# Mutating a minibinder against the methyltransferase RsmD

The target is the 16S rRNA (guanine(966)-N(2))-methyltransferase RsmD from Verrucomicrobiota.

Target sequence: MRIISGTAGGLSLEVPKTVTRPTQDRVRQAVFSMLGELVPGTHVLDLFAGTGAFGLECLSRGAASAMMVDENKGACDVIRRNLAKTRLTGGIVRHSDVFRLLPLLHRDGKQFDIIFADPPYTHCDADTDFVAKLLTEEPLPALLHAESHLLVESHHFNRETKSWPGWEVLTDRNYGSTRIVWLRKLPHGIESS

Starting minibinder: MIELSEKTKKKLRKYFAKKYAGFDDEKAKHPEFMKFFDLNLESLVEDLYEEFKDDEELMKKLF

A model of the two together, with the target as the first chain:
């Protein structure tokens, strides 16, 4: 796995042993093609970070900070080694359960310009439940301002839900079995149709 | 959060520099590593405690 572009472009990254299905290079490339010039100077939150590839790529492309969250300590240690290897600055690694961390970030008044979420894969309707939980039951909207972007990765098998209350869907595309939904928070007082 | 002495922070920085970057004590002073260490100090200490709180020799060495 490699950083695609930016100050650490082309550097090889160590992959945690606990990551059984790393995001393909083409999916990550498509995500950053969509983001384009939005990354420089931003504060990024990478939920369920796994390899840290999205957060690390953002830092390489000039993000001011990237908080990379994973509940697996081994994954966090790998991300920490990758930060040291690339000499990227602004990386924050949080060893935590995402659903325990989100309320704490809200309490502390944290906001982010870009949030990535790749919640755990399951074989049933659990992908729908995790995505719905993140978007409607958690304080995630409070962590975004009006111009913030949320990208959610999920597997193609959960294709029935096309909208979420309070969110504008900018794109919703499939890359093989991987679905990427790009969302933006609707302005205060406006509901989605 | 517990305020750590500068002596303790120096010991921790050397420990984590070796652990994550393979740095000796002189390379532990590189600005990029010091920024990483400062930004991640709280989480690094929390993980260290969770994993090694019962390792009396290590805890005495660092704290």
């Amino acid at each position: 796995m490699r950083i695609i572009s930016g100050t650490a472009g082309g550097l090889s990254l160590e992959v945690p042993k606990t990551v059984t299905r790393p995001t393909q290079d083409r999916v990550r490339q498509a995500v950053f093609s969509m983001l384009g010039e939005l990354v420089p100077g931003t504060h990024v939150l990478d939920l369920f970070a796994g390899t840290g590839a999205f957060g690390l790529e953002c830092l390489s492309r000039g993000a001011a900070s990237a908080m990379m969250v994973d509940e697996n300590k081994g994954a966090c240690d790998v991300i920490r080694r990758n930060l040291a290897k690339t000499r990227l600055t602004g990386g924050i690694v949080r060893h935590s359960d995402v659903f325990r961390l989100l309320p704490l970030l809200h309490r502390d008044g944290k906001q982010f310009d870009i949030i990535f979420a790749d919640p755990p894969y399951t074989h049933c309707d659990a992908d729908t439940d995790f995505v719905a939980k993140l978007l409607t039951e958690e304080p995630l909207p409070a962590l975004l301002h009006a111009e913030s972007h949320l990208l959610v990765e999920s597997h193609h098998f959960n294709r029935e839900t096309k909208s979420w209350p309070g969110w504008e869907v900018l794109t919703d595309r499939n890359y093989g079995s991987t679905r990427i939904v790009w969302l933006r928070k609707l302005p205060h007082g406006i509901e989605s149709s | 959060m517990i305020e750590l002495s500068e002596k303790t922070k120096k010991k921790l920085r050397k420990y984590f520099a070796k652990k994550y970057a393979g740095f000796d004590d002189e390379k532990a002073k590189h600005p990029e590593f010091m920024k990483f260490f400062d930004l991640n100090l709280e989480s690094l200490v929390e993980d260290l405690y969770e994993e090694f709180k019962d390792d009396e020799e290590l805890m005495k060495k660092l704290f």

All structures and effects described here come from computational prediction rather than measurement, and real binding may differ.

## Round 1: p.Lys35Glu

The mutation p.Lys35Glu, in the binder's second helix, ranks better than the starting design. Lysine rests against Thr89 in a target loop. Glutamate keeps that contact and adds a hydrogen bond to the backbone of neighboring Gly90. A carboxylate can accept a hydrogen bond from a backbone amide, which lysine's charged tip cannot, and this probably explains the gain. Glu35 is carried forward.

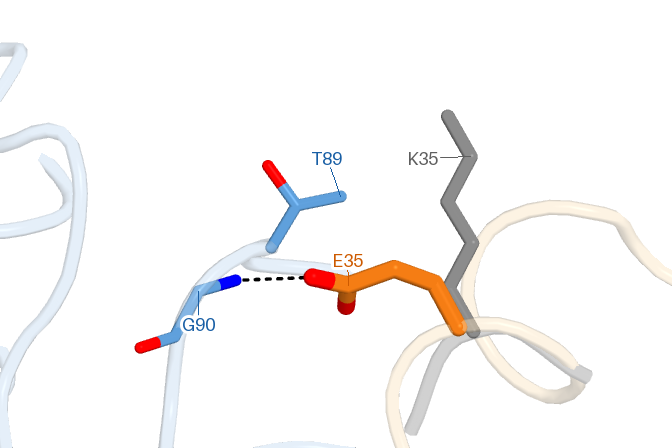
The p.Lys35Glu site with target Thr89 and Gly90, showing the old side chain in gray, the new one in orange and target residues in blue. Throughout, dashed lines are the polar contacts of just the one model drawn; only those that persist from model to model count as bonds in the text.

## Round 2: p.Phe36Leu

One position along the helix, p.Phe36Leu ranks worse than the best design so far. Phenylalanine lies against Arg80 and Leu83 on a target helix, whereas leucine touches Leu83 and Ala84 and leaves Arg80.

Elsewhere, binder Glu51 gains contact with target Lys73, but hydrogen bonds disappear from binder Tyr20 to target Arg80, binder His30 to target Arg87, and binder Glu35 to the target's Gly90 backbone. The broad aromatic ring may help seat the surrounding interface, and Phe36 stays.

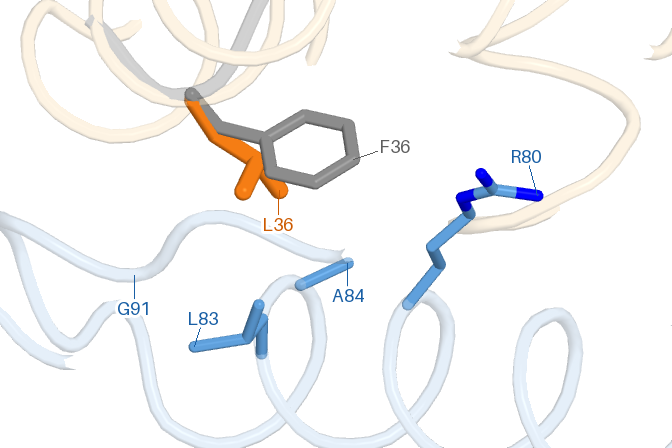
The p.Phe36Leu site with target Arg80, Leu83, Ala84 and Gly91.

## Round 3: p.Leu39Ile

With p.Leu39Ile, also in the second helix, the ranking is essentially unchanged. Both side chains nestle against target Gly90 and Ile92, where the loop runs into a strand. The two are hydrophobic isomers, and this patch seems indifferent to where the chain branches. The design retains Leu39.

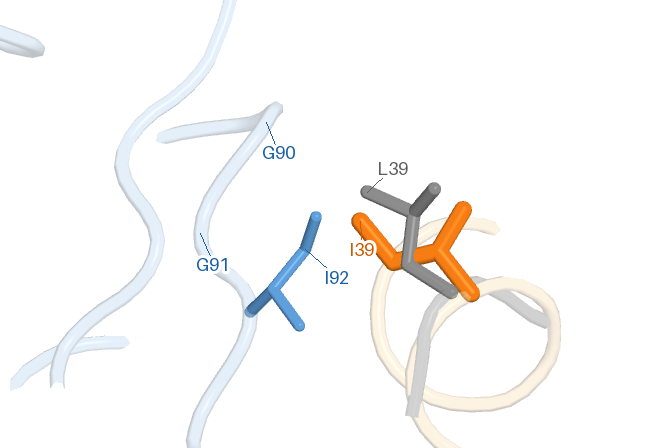
The p.Leu39Ile site with target Gly90, Gly91 and Ile92.

## Round 4: p.Glu32Gln

The mutation p.Glu32Gln ranks about level with the best design so far. In the binder's second helix, glutamate leans on the target's loop residues Arg87 and Thr89. Glutamine stays against Arg87 and hydrogen-bonds to its backbone but leaves Thr89, while binder Glu51 gains contact with target Lys73. These changes may offset one another, and a negative charge appears dispensable here. Glu32 remains.

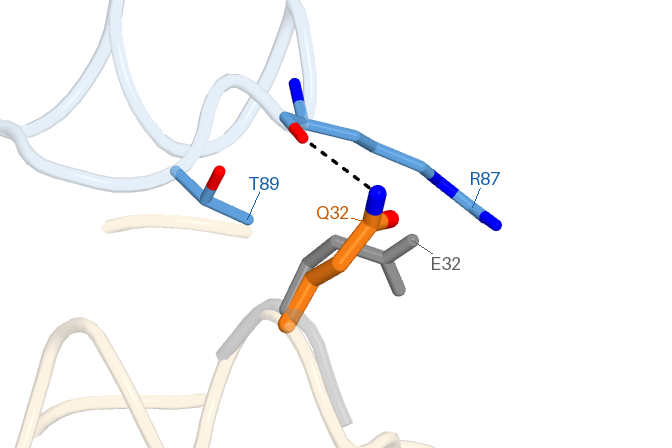
The p.Glu32Gln site with target Arg87 and Thr89.

## Round 5: p.Phe23Tyr

In a binder loop, p.Phe23Tyr is predicted to stabilize the complex. Phenylalanine has no consistent contact with the target, and tyrosine, longer by a hydroxyl group, only grazes target Ala84 and Arg87. Meanwhile, target Arg80 loses its hydrogen bond with binder Tyr20 and gains one with binder Ser43.

Such light contact does not clearly explain the improvement, which could be indirect. Tyr23 joins Glu35 in the best design so far.

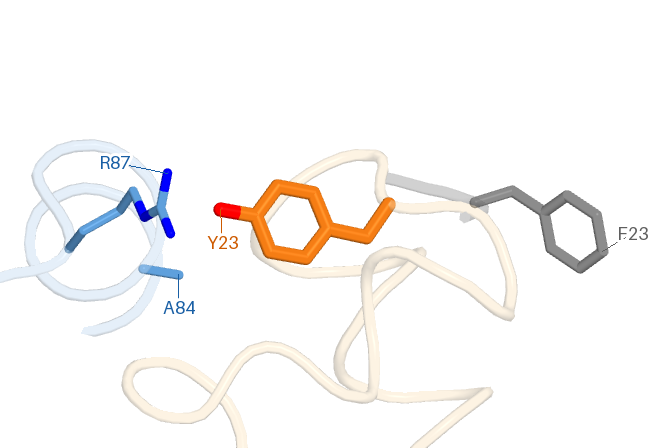
The p.Phe23Tyr site with target Ala84 and Arg87.

## Round 6: p.Glu51Phe

The mutation p.Glu51Phe ranks far worse. Glutamate, late in the binder's second helix, forms a salt bridge with Lys73 on the target helix. With phenylalanine, the prediction no longer places the binder reliably, so new contacts cannot be read from it. Replacing lysine's charge partner with a bulky nonpolar ring is a plausible cause. Glu51 is kept.

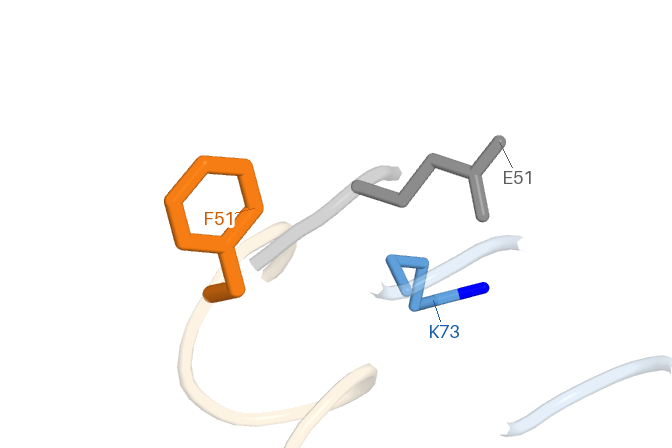
The p.Glu51Phe variant overlaid on the earlier design's pose, with target Lys73.

## Round 7: p.Asn40Met

Introducing p.Asn40Met is predicted to destabilize the complex severely. From the middle of the binder's second helix, asparagine hydrogen-bonds to the backbone of Gly91 and Val93 in the target strand. Its amide can both donate and accept hydrogen bonds, which suits an exposed strand edge. Methionine is longer and offers no comparable polar group, which may be why the variant has no dependable binding arrangement. Asn40 stays.

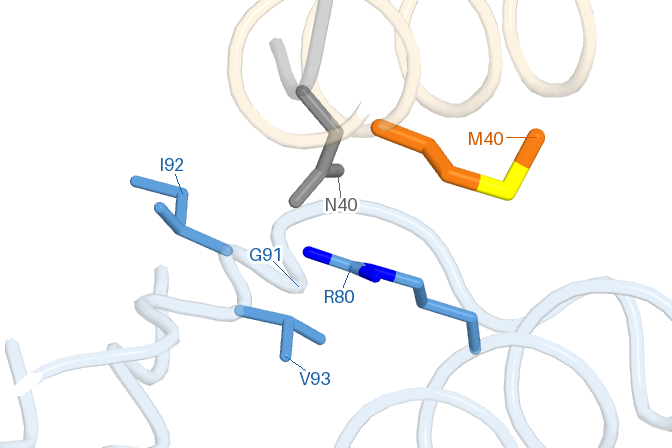
The p.Asn40Met variant superimposed on the earlier design's pose, with target Arg80, Gly91, Ile92 and Val93.

## Round 8: p.Tyr23Arg

Back in the binder loop, p.Tyr23Arg makes no appreciable difference to the ranking. Tyrosine brushes target Ala84 and Arg87, while arginine makes no lasting contact at all. Tyrosine's light touch therefore seems unlikely to account for round 5. Both residues are more polar than the original phenylalanine and might suit the loop better, though that is speculation. Tyr23 is retained.

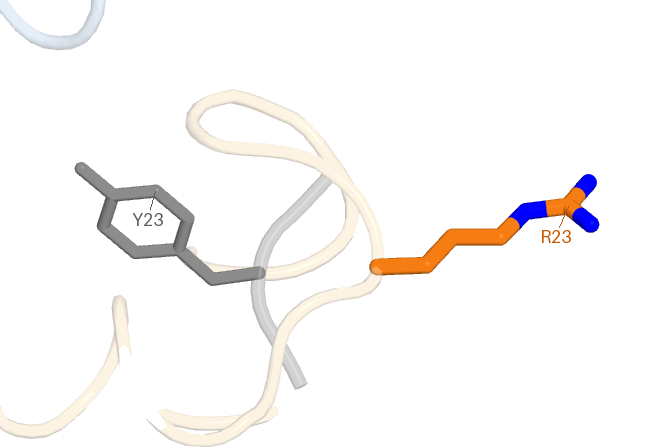
The p.Tyr23Arg site with the old binder overlaid on the new pose, where no target residue is near enough to be drawn.

## Round 9: p.Glu32Arg

A charge reversal, p.Glu32Arg, ranks much worse than the best design so far. In that design, binder Glu32 touches target Arg87 and Thr89 and forms a salt bridge with Arg87. The arginine variant cannot be positioned with confidence. Since neutral glutamine is tolerated in round 4, the likely problem is a long, positive side chain crowding or repelling Arg87, more than the loss of the acid. Glu32 stays.

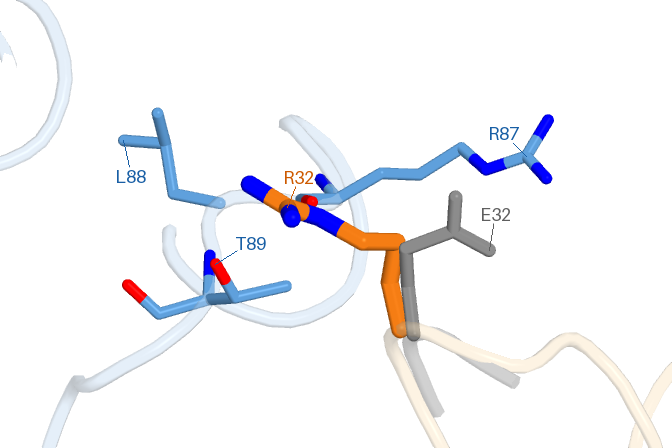
The p.Glu32Arg variant overlaid on the earlier design's pose, with target Arg87, Leu88 and Thr89.

## Round 10: p.Glu35Leu

The design ranks worse with p.Glu35Leu. Leucine still touches target Thr89, but its hydrocarbon side chain cannot reproduce glutamate's hydrogen bond to the Gly90 backbone. One helical turn away, binder Leu39 also loses contact with target Ile92. This suggests that the hydrogen bond helps hold this stretch of helix against the target, so that covering Thr89 is not enough. Glu35 remains.

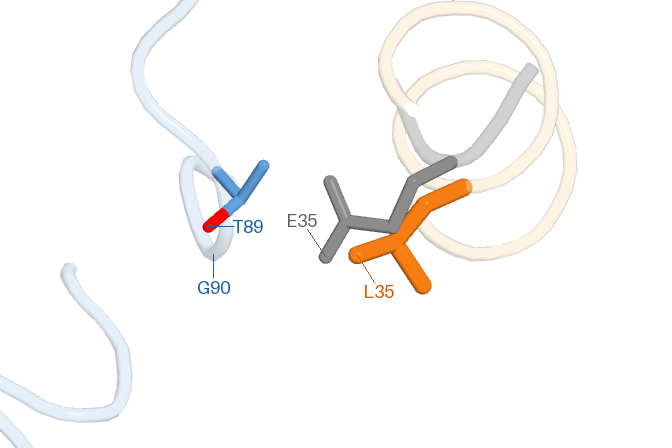
The p.Glu35Leu site with target Thr89 and Gly90.

## Round 11: p.Asn40Ser

The mutation p.Asn40Ser brings a steep drop in rank. Asparagine bonds to the backbone of target Gly91 and Val93, whereas with serine the binder's placement becomes uncertain. Serine is polar, but its short hydroxyl side chain probably cannot span the same backbone groups. Together with the methionine result, this points to a need for both the reach and the chemistry of an amide. Asn40 is kept.

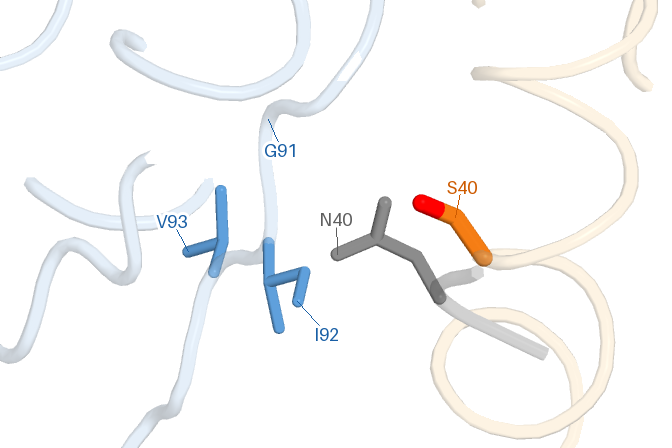
The p.Asn40Ser variant superimposed on the earlier design's pose, with target Gly91, Ile92 and Val93.

## Round 12: p.Glu35Arg

Making p.Glu35Arg is predicted to destabilize the complex. As with leucine, the contact with target Thr89 survives, the hydrogen bond to the Gly90 backbone goes, and binder Leu39 parts from target Ile92. Arginine is a hydrogen-bond donor, like the original lysine. A nonpolar residue and a positive one give the same pattern, so the missing acceptor is the simplest explanation. The design keeps Glu35.

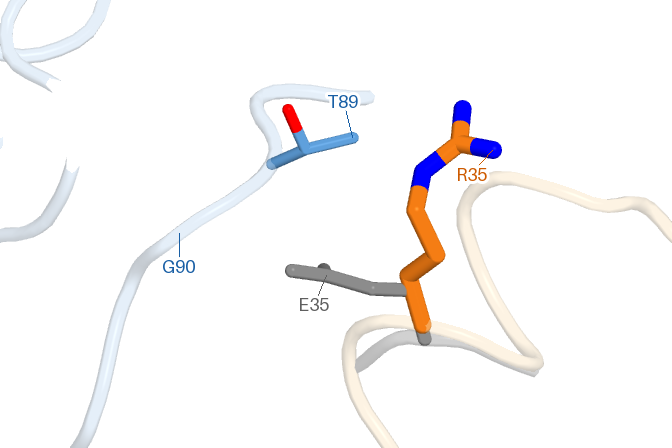
The p.Glu35Arg site with target Thr89 and Gly90.

## Round 13: p.Asp47Ser

With p.Asp47Ser, the design ranks far worse. Aspartate, in the binder's second helix, links the target's helix and strand: it forms a salt bridge with Arg80, hydrogen-bonds to His95, and sits against Lys73 and His95. Serine makes only glancing contact with Lys73 and Arg80. Small and uncharged, it seems a poor match for this basic patch, although the swap does not separate the effect of charge from that of size. Asp47 stays.

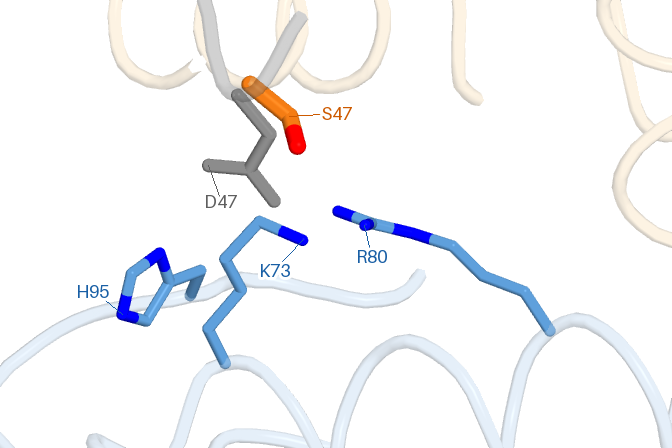
The p.Asp47Ser site with target Lys73, Arg80 and His95.

## Round 14: p.His30Arg

The loop mutation p.His30Arg ranks better than the best design so far. Binder His30 hydrogen-bonds to target Arg87. Arginine instead lies against that residue, bringing like charges close together, and binder Glu32 loses contact with target Thr89.

These contacts do not readily explain the gain. Arginine side chains can stack despite their charge, and Glu32, which is salt-bridged to Arg87, may soften the repulsion. Arg30 is carried forward with Tyr23 and Glu35.

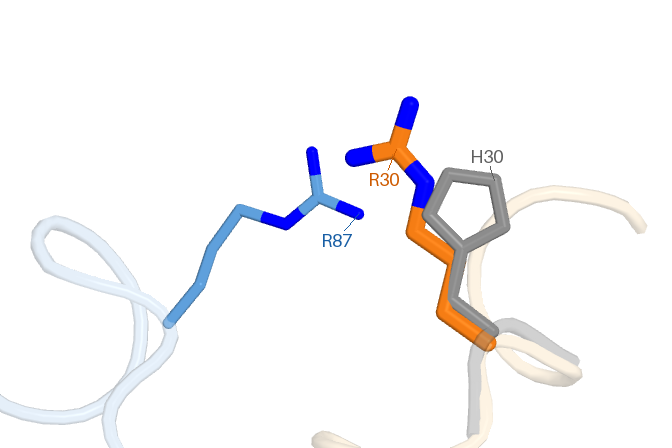
The p.His30Arg site with target Arg87.

## Round 15: p.Val45Ala

The mutation p.Val45Ala is predicted to destabilize the complex greatly. Valine sits in the binder's second helix without any persistent target contact, yet the alanine variant has no trustworthy placement on the target. Interface contacts cannot account for this. Valine may support the binder's own fold, with the smaller alanine leaving a gap. Val45 is retained.

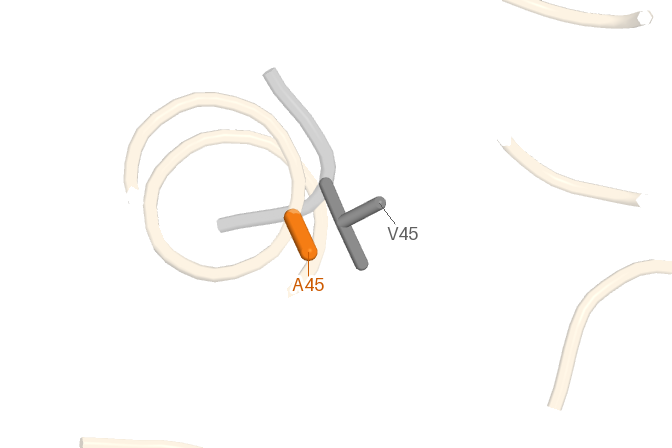
The p.Val45Ala site, with no target residue close enough to be shown.

## Round 16: p.Ser43Asp

Ranking falls sharply with p.Ser43Asp. Serine, one helical turn from binder Asn40, hydrogen-bonds to the backbone of target Val93. With aspartate, the prediction does not settle on a reliable complex. A hydroxyl can donate a hydrogen bond, which a carboxylate cannot, and the larger, charged group may also fit badly so close to the strand. Ser43 remains.

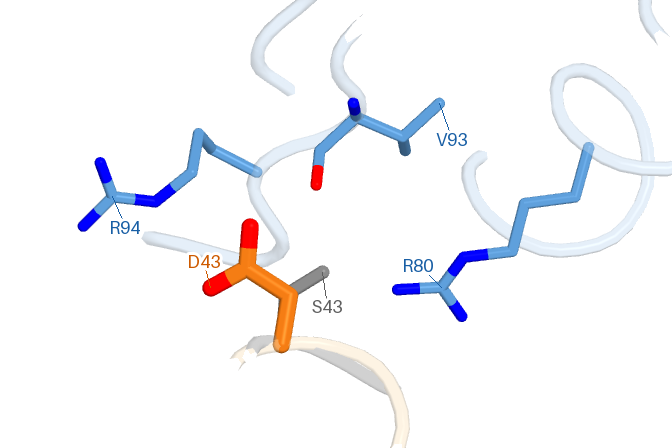
The p.Ser43Asp variant overlaid on the earlier design's pose, with target Arg80, Val93 and Arg94.

## Round 17: p.Glu32Asp

The mutation p.Glu32Asp ranks much the same as the best design so far. Aspartate is shorter by a methylene group but preserves both the close contact and the salt bridge with target Arg87. That long, flexible partner can presumably adjust to either acid. Glu32 is left in place.

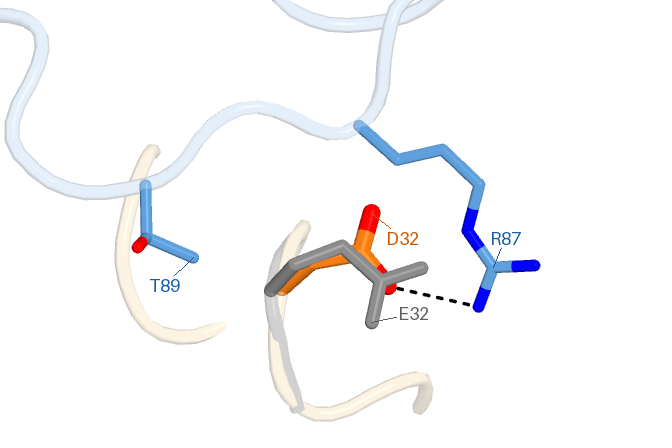
The p.Glu32Asp site with target Arg87 and Thr89.

## Round 18: p.Glu35Phe

The p.Glu35Phe variant ranks far worse. Glutamate touches target Thr89 and bonds to the Gly90 backbone, while phenylalanine leaves the binder's position unresolved. Like leucine and arginine, it cannot take over as the acceptor, and its rigid ring may also crowd the target loop, which could explain the larger penalty. Glu35 stays.

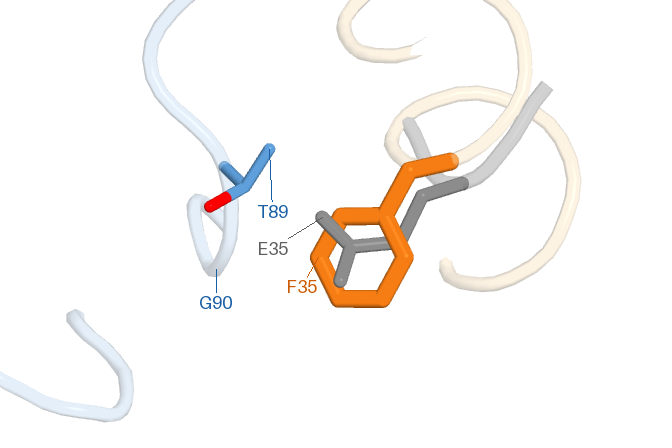
The p.Glu35Phe variant superimposed on the earlier design's pose, with target Thr89 and Gly90.

## The resulting design

The best design overall combines p.Phe23Tyr, p.His30Arg and p.Lys35Glu. It ranks far better than the starting design, and its interface is predicted with confidence.

Final sequence: MIELSEKTKKKLRKYFAKKYAGYDDEKAKRPEFMEFFDLNLESLVEDLYEEFKDDEELMKKLF

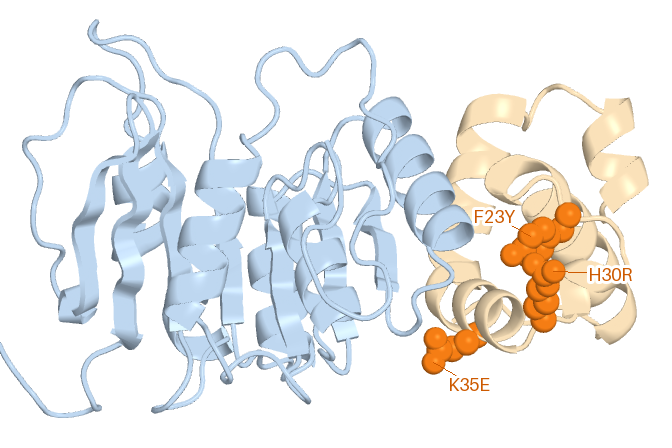
The whole final complex, with the target in pale blue, the binder in pale orange and the side chains that differ from the start as orange spheres.

## What this target wants from a binder

The predictions favor a helix that offers well-matched polar groups to the target's backbone at Gly90, Gly91 and Val93. On the binder, that means an acceptor such as glutamate at 35, asparagine's amide at 40 and serine's small hydroxyl at 43. Nonpolar or positive residues at 35, methionine or serine at 40, and aspartate at 43 are disfavored.

The target's basic residues are well served by acids, with binder Asp47 facing Arg80 and His95 and binder Glu51 facing Lys73. Serine at 47 and phenylalanine at 51 both fare badly. Beside target Arg87, binder position 32 accepts either acid or glutamine. Arginine should be avoided there, although it is favored at 30, so charge has to be judged position by position.

For nonpolar contact, the predictions prefer phenylalanine to leucine at binder position 36, against target Arg80 and Leu83, and allow leucine or isoleucine at 39, against target Ile92. Binder Tyr20 and Leu44 also meet Arg80, but neither is mutated here. Finally, they favor tyrosine or arginine at 23 and valine over alanine at 45, even though these positions have little or no contact with the target.